# Substitutions in a minibinder against a Lacihabitans soyangensis tail fiber protein

The target is a tail fiber domain-containing protein from Lacihabitans soyangensis.

Target sequence: MKRSGTATGAYNNVSDIRLKKDIKPLLSSLSKLNKLKGFNYYWKTDSSSSSLKTGVIAQEIKEIFPELVQEDEKGVLSVNYIGLIPHLVEAVKDQNQQIQTLK

Starting binder sequence: DSEEVDALSAELLKIKEANENLINILIAIMEEFEEQEEKNGGKGKEEKEETEELKKMMEELMKMLQENFKKVEELLAKLKKKKKS

Modelled complex:
């Protein structure tokens, strides 16, 4: 098995435009995020724990943002939560515009 | 006209619900981020600076979401006043 790593700068996340290709704007982020719900839950593997969690469900994320979901060798899904942040940026901007048009 | 006020109020309530959902999603991201920081313990200075910039971005997004919520509430209040007059 071969995993490719990215060379990262010593100081910042690698985000330079010169390292990216096929750059396109995010579209419909607000409508996509509206399909997701936040949930309270408890972990099954911490069945003796009473620590209530807040989160999202990876299977819901996979339906809408499949690029943010990874699956391990046991079939367990994990979510790139940081990858949701650019969508939130666009959704907040869209919502502000919706509000301005109603003024 | 009462029908137009009701339609605008319904639209604003939908935006309010969407706003609350976005805030909940952002809270979930922030909680996951905090949990990962606790598990990883201390990190190098450069990763701490990137983490701090990301925290500032999430805090600014929260502020913007809360400002949108406030604007929706102000508009709903204006519609209520207009209906009374």

All structures and effects on binding described here are computed predictions, not measurements.

## The middle of helix 1 and the start of helix 2

Round 1. From what the model says, I29V+E32K+F33H+E46A likely enhances binding over the starting design. Binder V29 keeps the hydrophobic contacts isoleucine makes with target Y81, L84 and I85, and H33 replaces phenylalanine against target I82. K32 still lies on target Y81 and adds a hydrogen bond to target Y41, while position 46 trades target A10 for A7. The new bond may help, though its effect is not isolated. This design becomes the current lead.

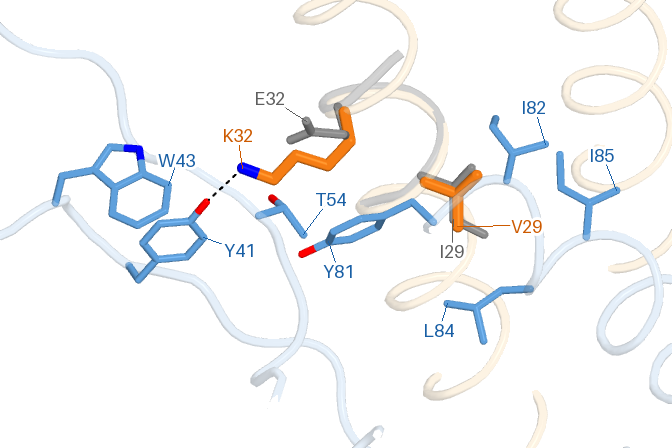
I29V+E32K near target Y41, Y81, L84 and I85, with old side chains in gray, new ones in orange and target residues in blue. In every panel, a dashed line is a polar contact in that particular model; some don't hold up in repeat predictions, and the text doesn't count them.

Round 2. Against the target, the I25W+K32V+A46D+V72M form is predicted to perform far worse than the current lead. Binder W25 reaches target V56, I61 and L84 but leaves L88. V32 cannot hydrogen bond to target Y41, D46 loses target A7, and M72 stays on target I99. Binder I27 and A28 come off target T54, perhaps because the bulky indole displaces the helix.

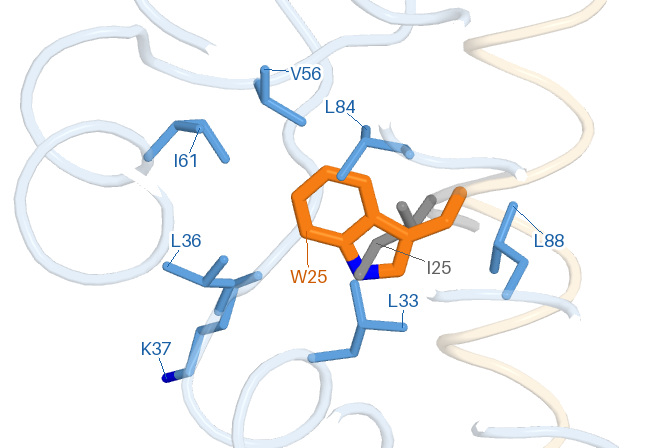
I25W among target L33, L36, V56, I61, L84 and L88.

Round 3. The computed effect of V29A+A46S+E50R+L65F on target engagement is a large reduction. The binder sits in a different pose, where F65 touches target L88 and V92 but positions 29, 46 and 50 have no lasting partners. Alanine may be too short to fill the space valine occupies against target Y81, L84 and I85.

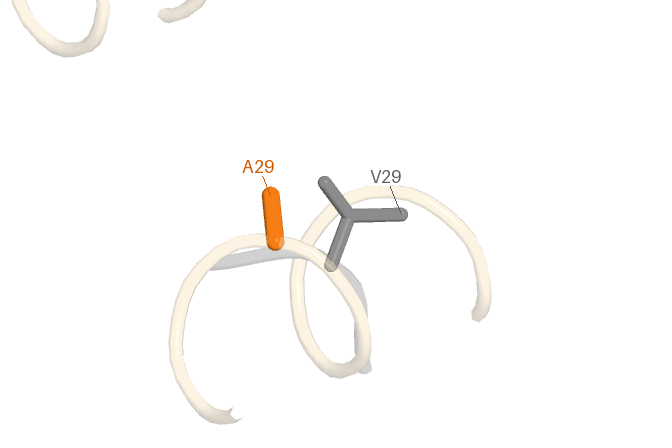
V29A, with the old binder overlaid on the new pose and no target residue near enough to draw.

Round 4. Introduce L12F+I25L+E47F+V72P and the prediction is a decline in binding. Binder L25 keeps target L36 and exchanges L88 for L33 and K37. The new phenylalanines at 12 and 47 lose target L102 and Y11, respectively. P72 still meets target I99, but proline lacks the backbone NH a helix uses and may distort helix 2.

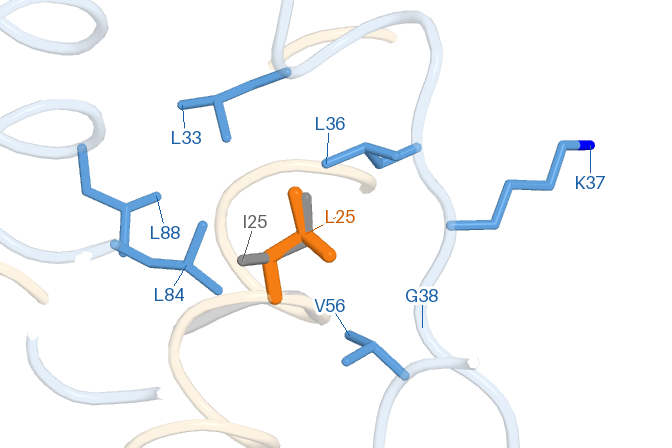
I25L beside target L33, L36, K37 and L88.

Round 5. Relative to the current lead, E11L+K32V+A46M+E50N is expected to make a poorer binder. L11 stays on target L102, and position 50 moves its hydrogen bond from the target's N12 backbone to N13. V32 forfeits the bond to target Y41, and M46 leaves target A7. A new salt bridge between binder E35 and target K53 apparently does not compensate.

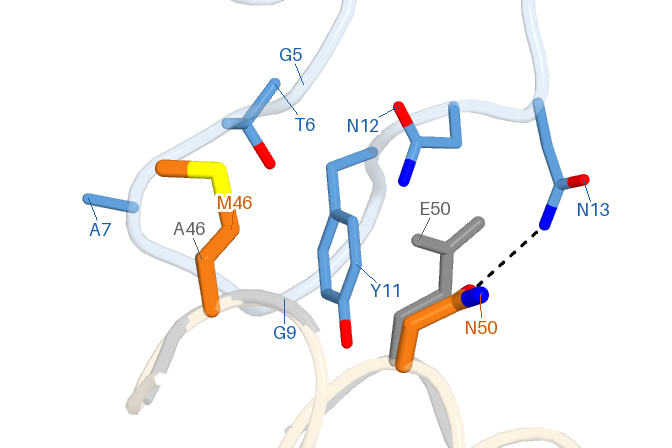
E50N+A46M near target A7, Y11, N12 and N13.

## The hydrophobic core and its borders

Round 6. The model suggests that L22W+I27A+K32R+E50K greatly diminishes binding. In the current lead, binder L22 nestles among target L30, L33, L88 and A91. The variant takes another pose, with none of the substituted residues in stable contact. A tryptophan too large for this leucine site is a plausible cause, although the E50K charge reversal could also matter.

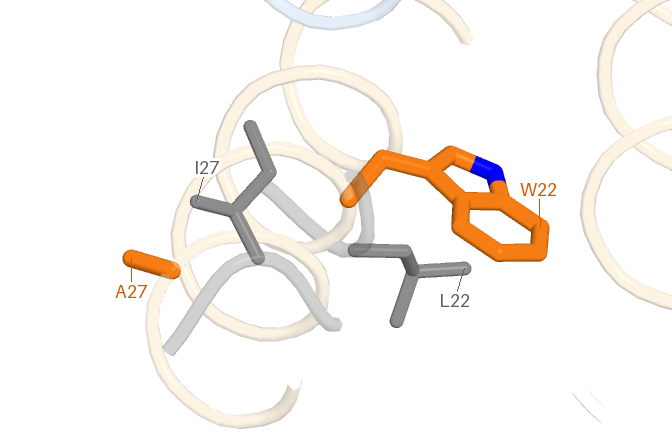
L22W+I27A, with the old binder superimposed on the new pose and no target residue within drawing range.

Round 7. The A28V+L54I+M57T+M64A form performs on a par with the current lead in the prediction. Binder V28 keeps target G55 and swaps T54 for Y81, while I54 holds target I82 but releases I85. The shorter T57 and A64 only graze target I85 and V92, suggesting that the packing of these methionines is dispensable. The round 1 design remains the current lead.

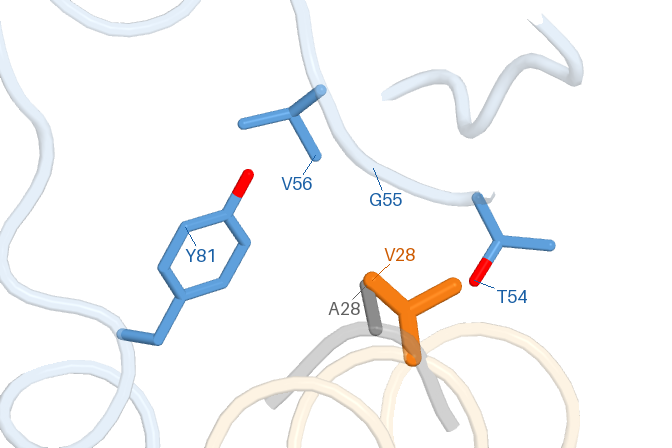
A28V beside target T54, G55, V56 and Y81.

Round 8. With N21V+I25Y+E50Q+M58I, modelled target engagement is sharply reduced. The amide of binder N21 hydrogen bonds to the target backbone at L33 and L36, which a valine side chain cannot do. Y25 and Q50 bond to the backbone of target L33 and Y11, respectively, but I58 loses target I85. The new bonds seem a poor exchange for the original bonds and packing.

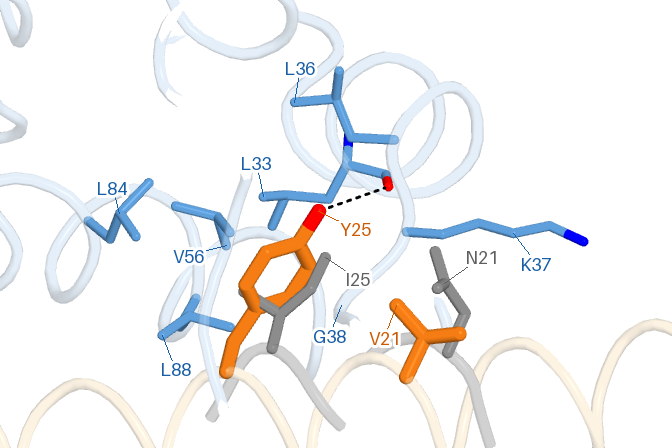
I25Y+N21V near target L33, L36, V56 and L88.

Round 9. Introduce A18G+N21K+V29N+L61Q and predicted binding falls steeply. The pose changes, and none of these positions holds on to the target. Binder V29 ordinarily covers target Y81, L84 and I85, and L61 covers target L88 and V89. Polar amides probably suit that greasy surface badly, since burying them costs their hydrogen bonds to water.

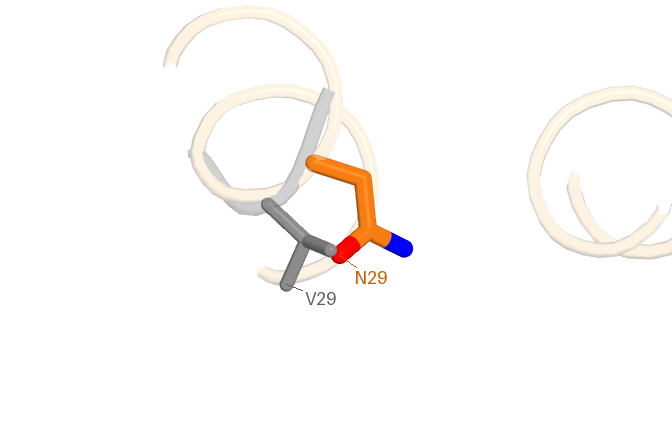
V29N, with the old binder laid over the new pose and no target residue close enough to show.

## Helix 2 around N68 and helix 1 beside the target strand

Round 10. Relative to the current lead, A46W+E47R+M58F+N68W makes a much poorer predicted binder. The original residues touch target A7, Y11 and I85, and binder N68 hydrogen bonds to target N96 while resting on I99. The variant cannot be placed reliably, so there are no new contacts to explain the result.

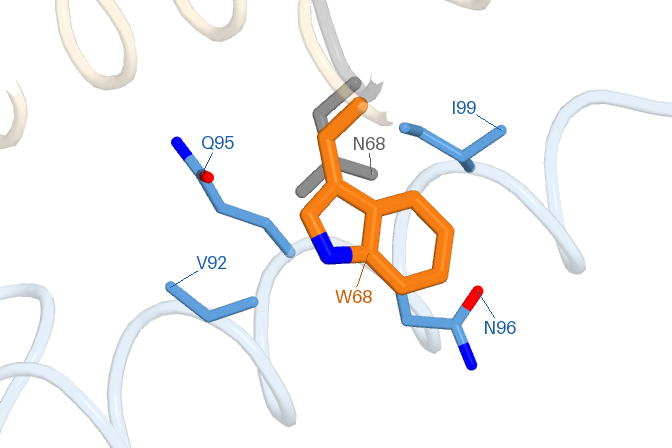
N68W with target V92, Q95, N96 and I99.

Round 11. According to the model, E11L+A28F+E50D+L65F likely diminishes binding. Binder F28 meets target I57 and Y81 instead of T54 and G55, and binder I27 and E31 lose their packing and hydrogen bonds, respectively, with target T54. The ring may push the helix off this strand. The shorter D50 loses target N12, whereas L11 keeps target L102 and F65 adds target L88.

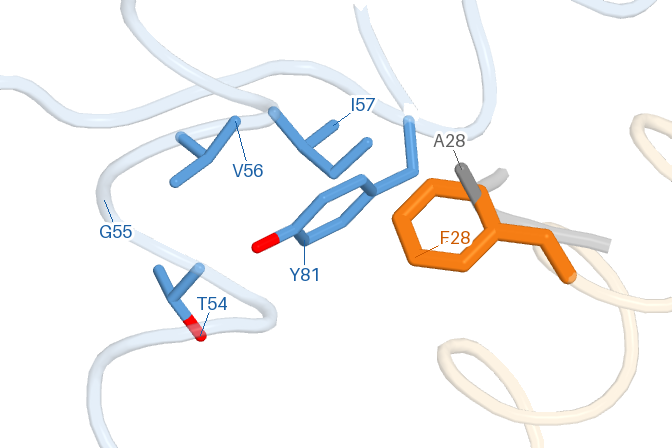
A28F near target T54, G55, I57 and Y81.

Round 12. Against the target, the I27Y+V29I+L61F+N68Y form is computed to perform far worse than the current lead. Binder I29 keeps valine's partners and F61 adds target V92, but Y27 only brushes target T54 and Y68 loses the hydrogen bond to target N96. Binder H33 and L75 also leave target I82 and K103, hinting that the added bulk disturbs the fit along both helices.

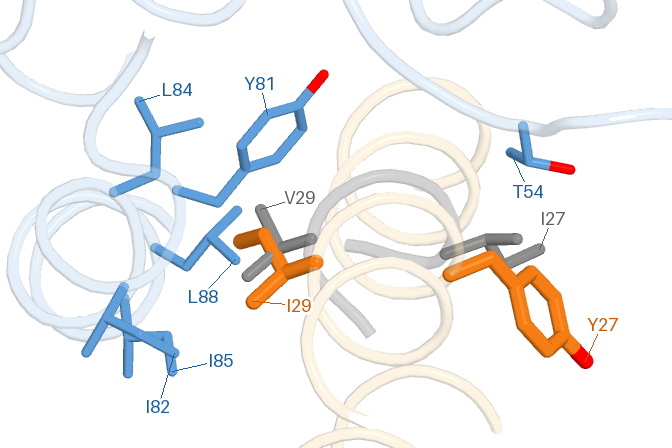
V29I+I27Y near target T54, Y81, L84 and I85.

Round 13. The predicted effect of L8E+E31G+H33F+N68F is reduced target engagement. Binder E8 loses target L102, G31 gives up all contact with target T54, and F33 stays on target I82. F68 spreads across target V92, Q95, N96 and I99 without asparagine's hydrogen bond. Binder I15 moves off target Q95 and I99, possibly crowded by that ring.

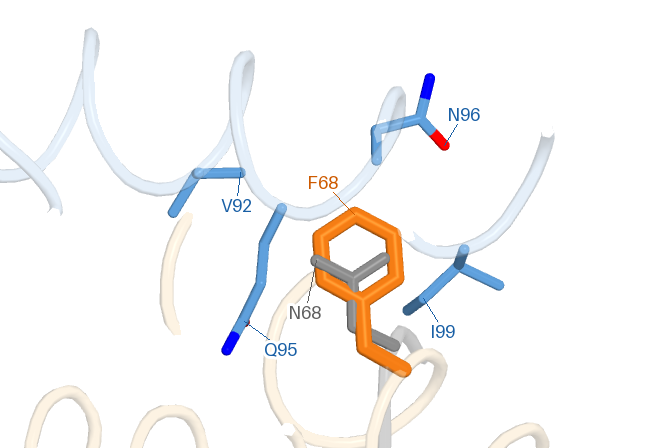
N68F beside target V92, Q95, N96 and I99.

Round 14. Introduce A28R+E47Y+E50D+N68Y and the model returns a large decline in binding. The pose shifts, with the long R28 against target F39 and W43 rather than T54 and G55. Y47 loses target Y11, and D50 and Y68 touch target N12 and N96 without the former hydrogen bonds. Binder N24 gains a bond to target N40, but N21 loses its bond to target L36. The round 1 design is still the current lead.

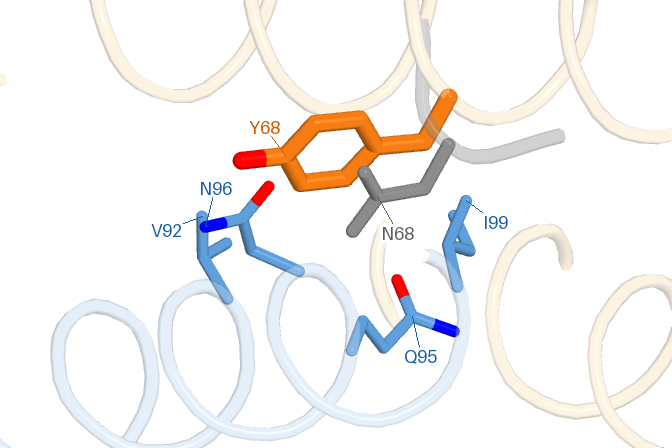
N68Y beside target V92, Q95, N96 and I99.

## The helix 1 face around positions 25 and 29

Round 15. Relative to the current lead, A18G+I25L+E31I+E59R is predicted to make a better binder. L25 lies against target L33, L36 and K37, and I31 keeps the packing on target T54 without glutamate's hydrogen bonds. Binder K32 now bonds to the T54 backbone, and N68 regains a bond to target Q95 that the starting design has. G18, like alanine, only skims target N34 and Q95, and position 59 stays out of steady contact.

The rearranged packing and bonds may account for the gain, but no single substitution can be credited, and I25L also appears in the unfavorable round 4. All four carry forward into the new current lead.

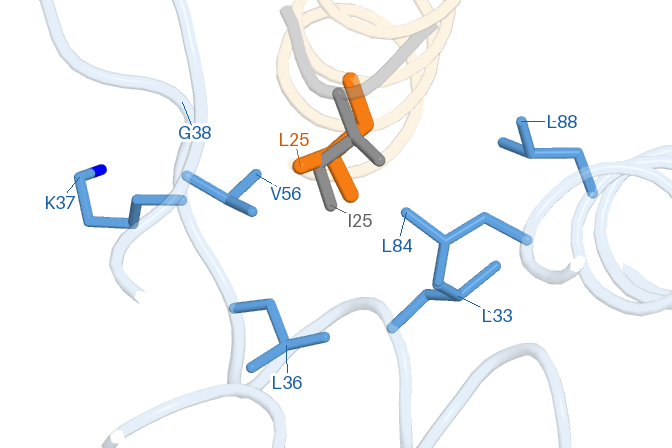
I25L among target L33, L36, K37, V56 and L88.

Round 16. From what the model says, N19V+L26F+V29A+L65W likely diminishes binding severely. The set removes the binder amide that bonds to target Q95, shrinks the side chain facing target Y81, L84 and I85, and enlarges those facing target L88 and V92. No dependable pose emerges, so the cause stays unresolved.

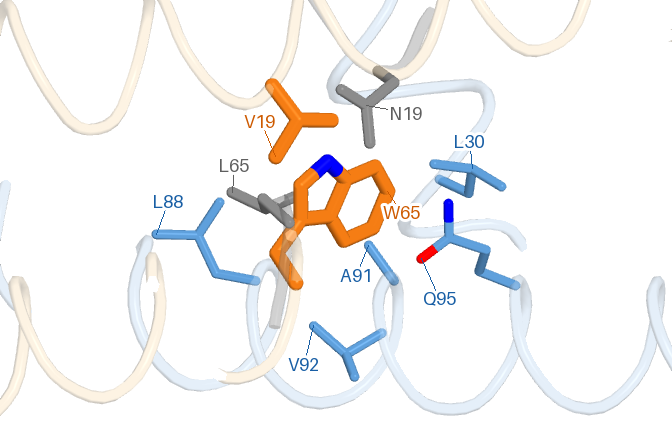
L65W+N19V with target L30, L88, A91, V92 and Q95.

Round 17. The L25R+E50Q+L54M+L61I form is expected to perform far worse than the current lead. The binder docks differently: position 25 loses target L33, L36 and K37, position 50 loses N12, position 54 loses I82, and position 61 loses L88, V89 and V92. A charged arginine in a largely hydrophobic site is a likely contributor.

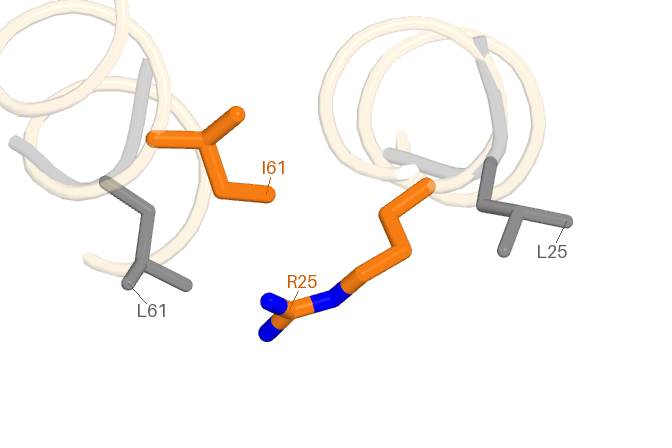
L25R+L61I, with the old binder overlaid on the new pose and no target residue near enough to appear.

## The whole interface

The best design comes from round 15 and carries A18G+I25L+I29V+E31I+E32K+F33H+E46A+E59R. It is predicted to bind far better than the starting design, and its interface is modelled with confidence.

Final binder sequence: DSEEVDALSAELLKIKEGNENLINLLIAVMIKHEEQEEKNGGKGKAEKEETEELKKMMRELMKMLQENFKKVEELLAKLKKKKKS

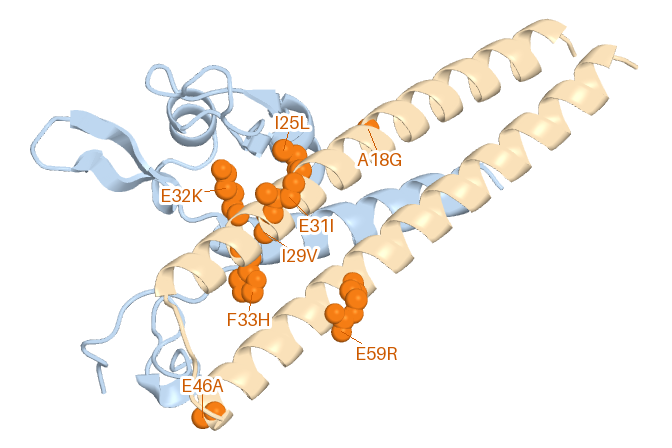
The final complex, with the target in pale blue, the binder in pale orange and side chains that differ from the start as orange spheres.

Because substitutions always come in groups, preferences at single positions are inferences. The predictions favor a core of medium-sized aliphatic side chains: binder L22 and L25 near target L33, V29 on target Y81, L84 and I85, and L26, L61 and L65 along target L88 to V92. Isoleucine also fits at 25 and 29, and positions 57 and 64 appear to tolerate smaller residues.

Around that core, the predictions favor polar residues with defined partners: binder N21 for the target backbone at L33 and L36, N19 for target Q95, N68 for target Q95 and N96, and K32 for target Y41 and T54. Binder position 28 seems best kept small, and isoleucine serves at 31. Every set that replaces binder E50, near target N12, fares worse.

The predictions disfavor sets that put aromatic rings at binder positions 22, 25, 28, 61, 65 or 68, polar or charged side chains at 25, 29 or 61, or alanine at 29. Larger side chains often touch more of this target without improving predicted binding, so the favored design pairs a snug aliphatic core with hydrogen bonds at its edges.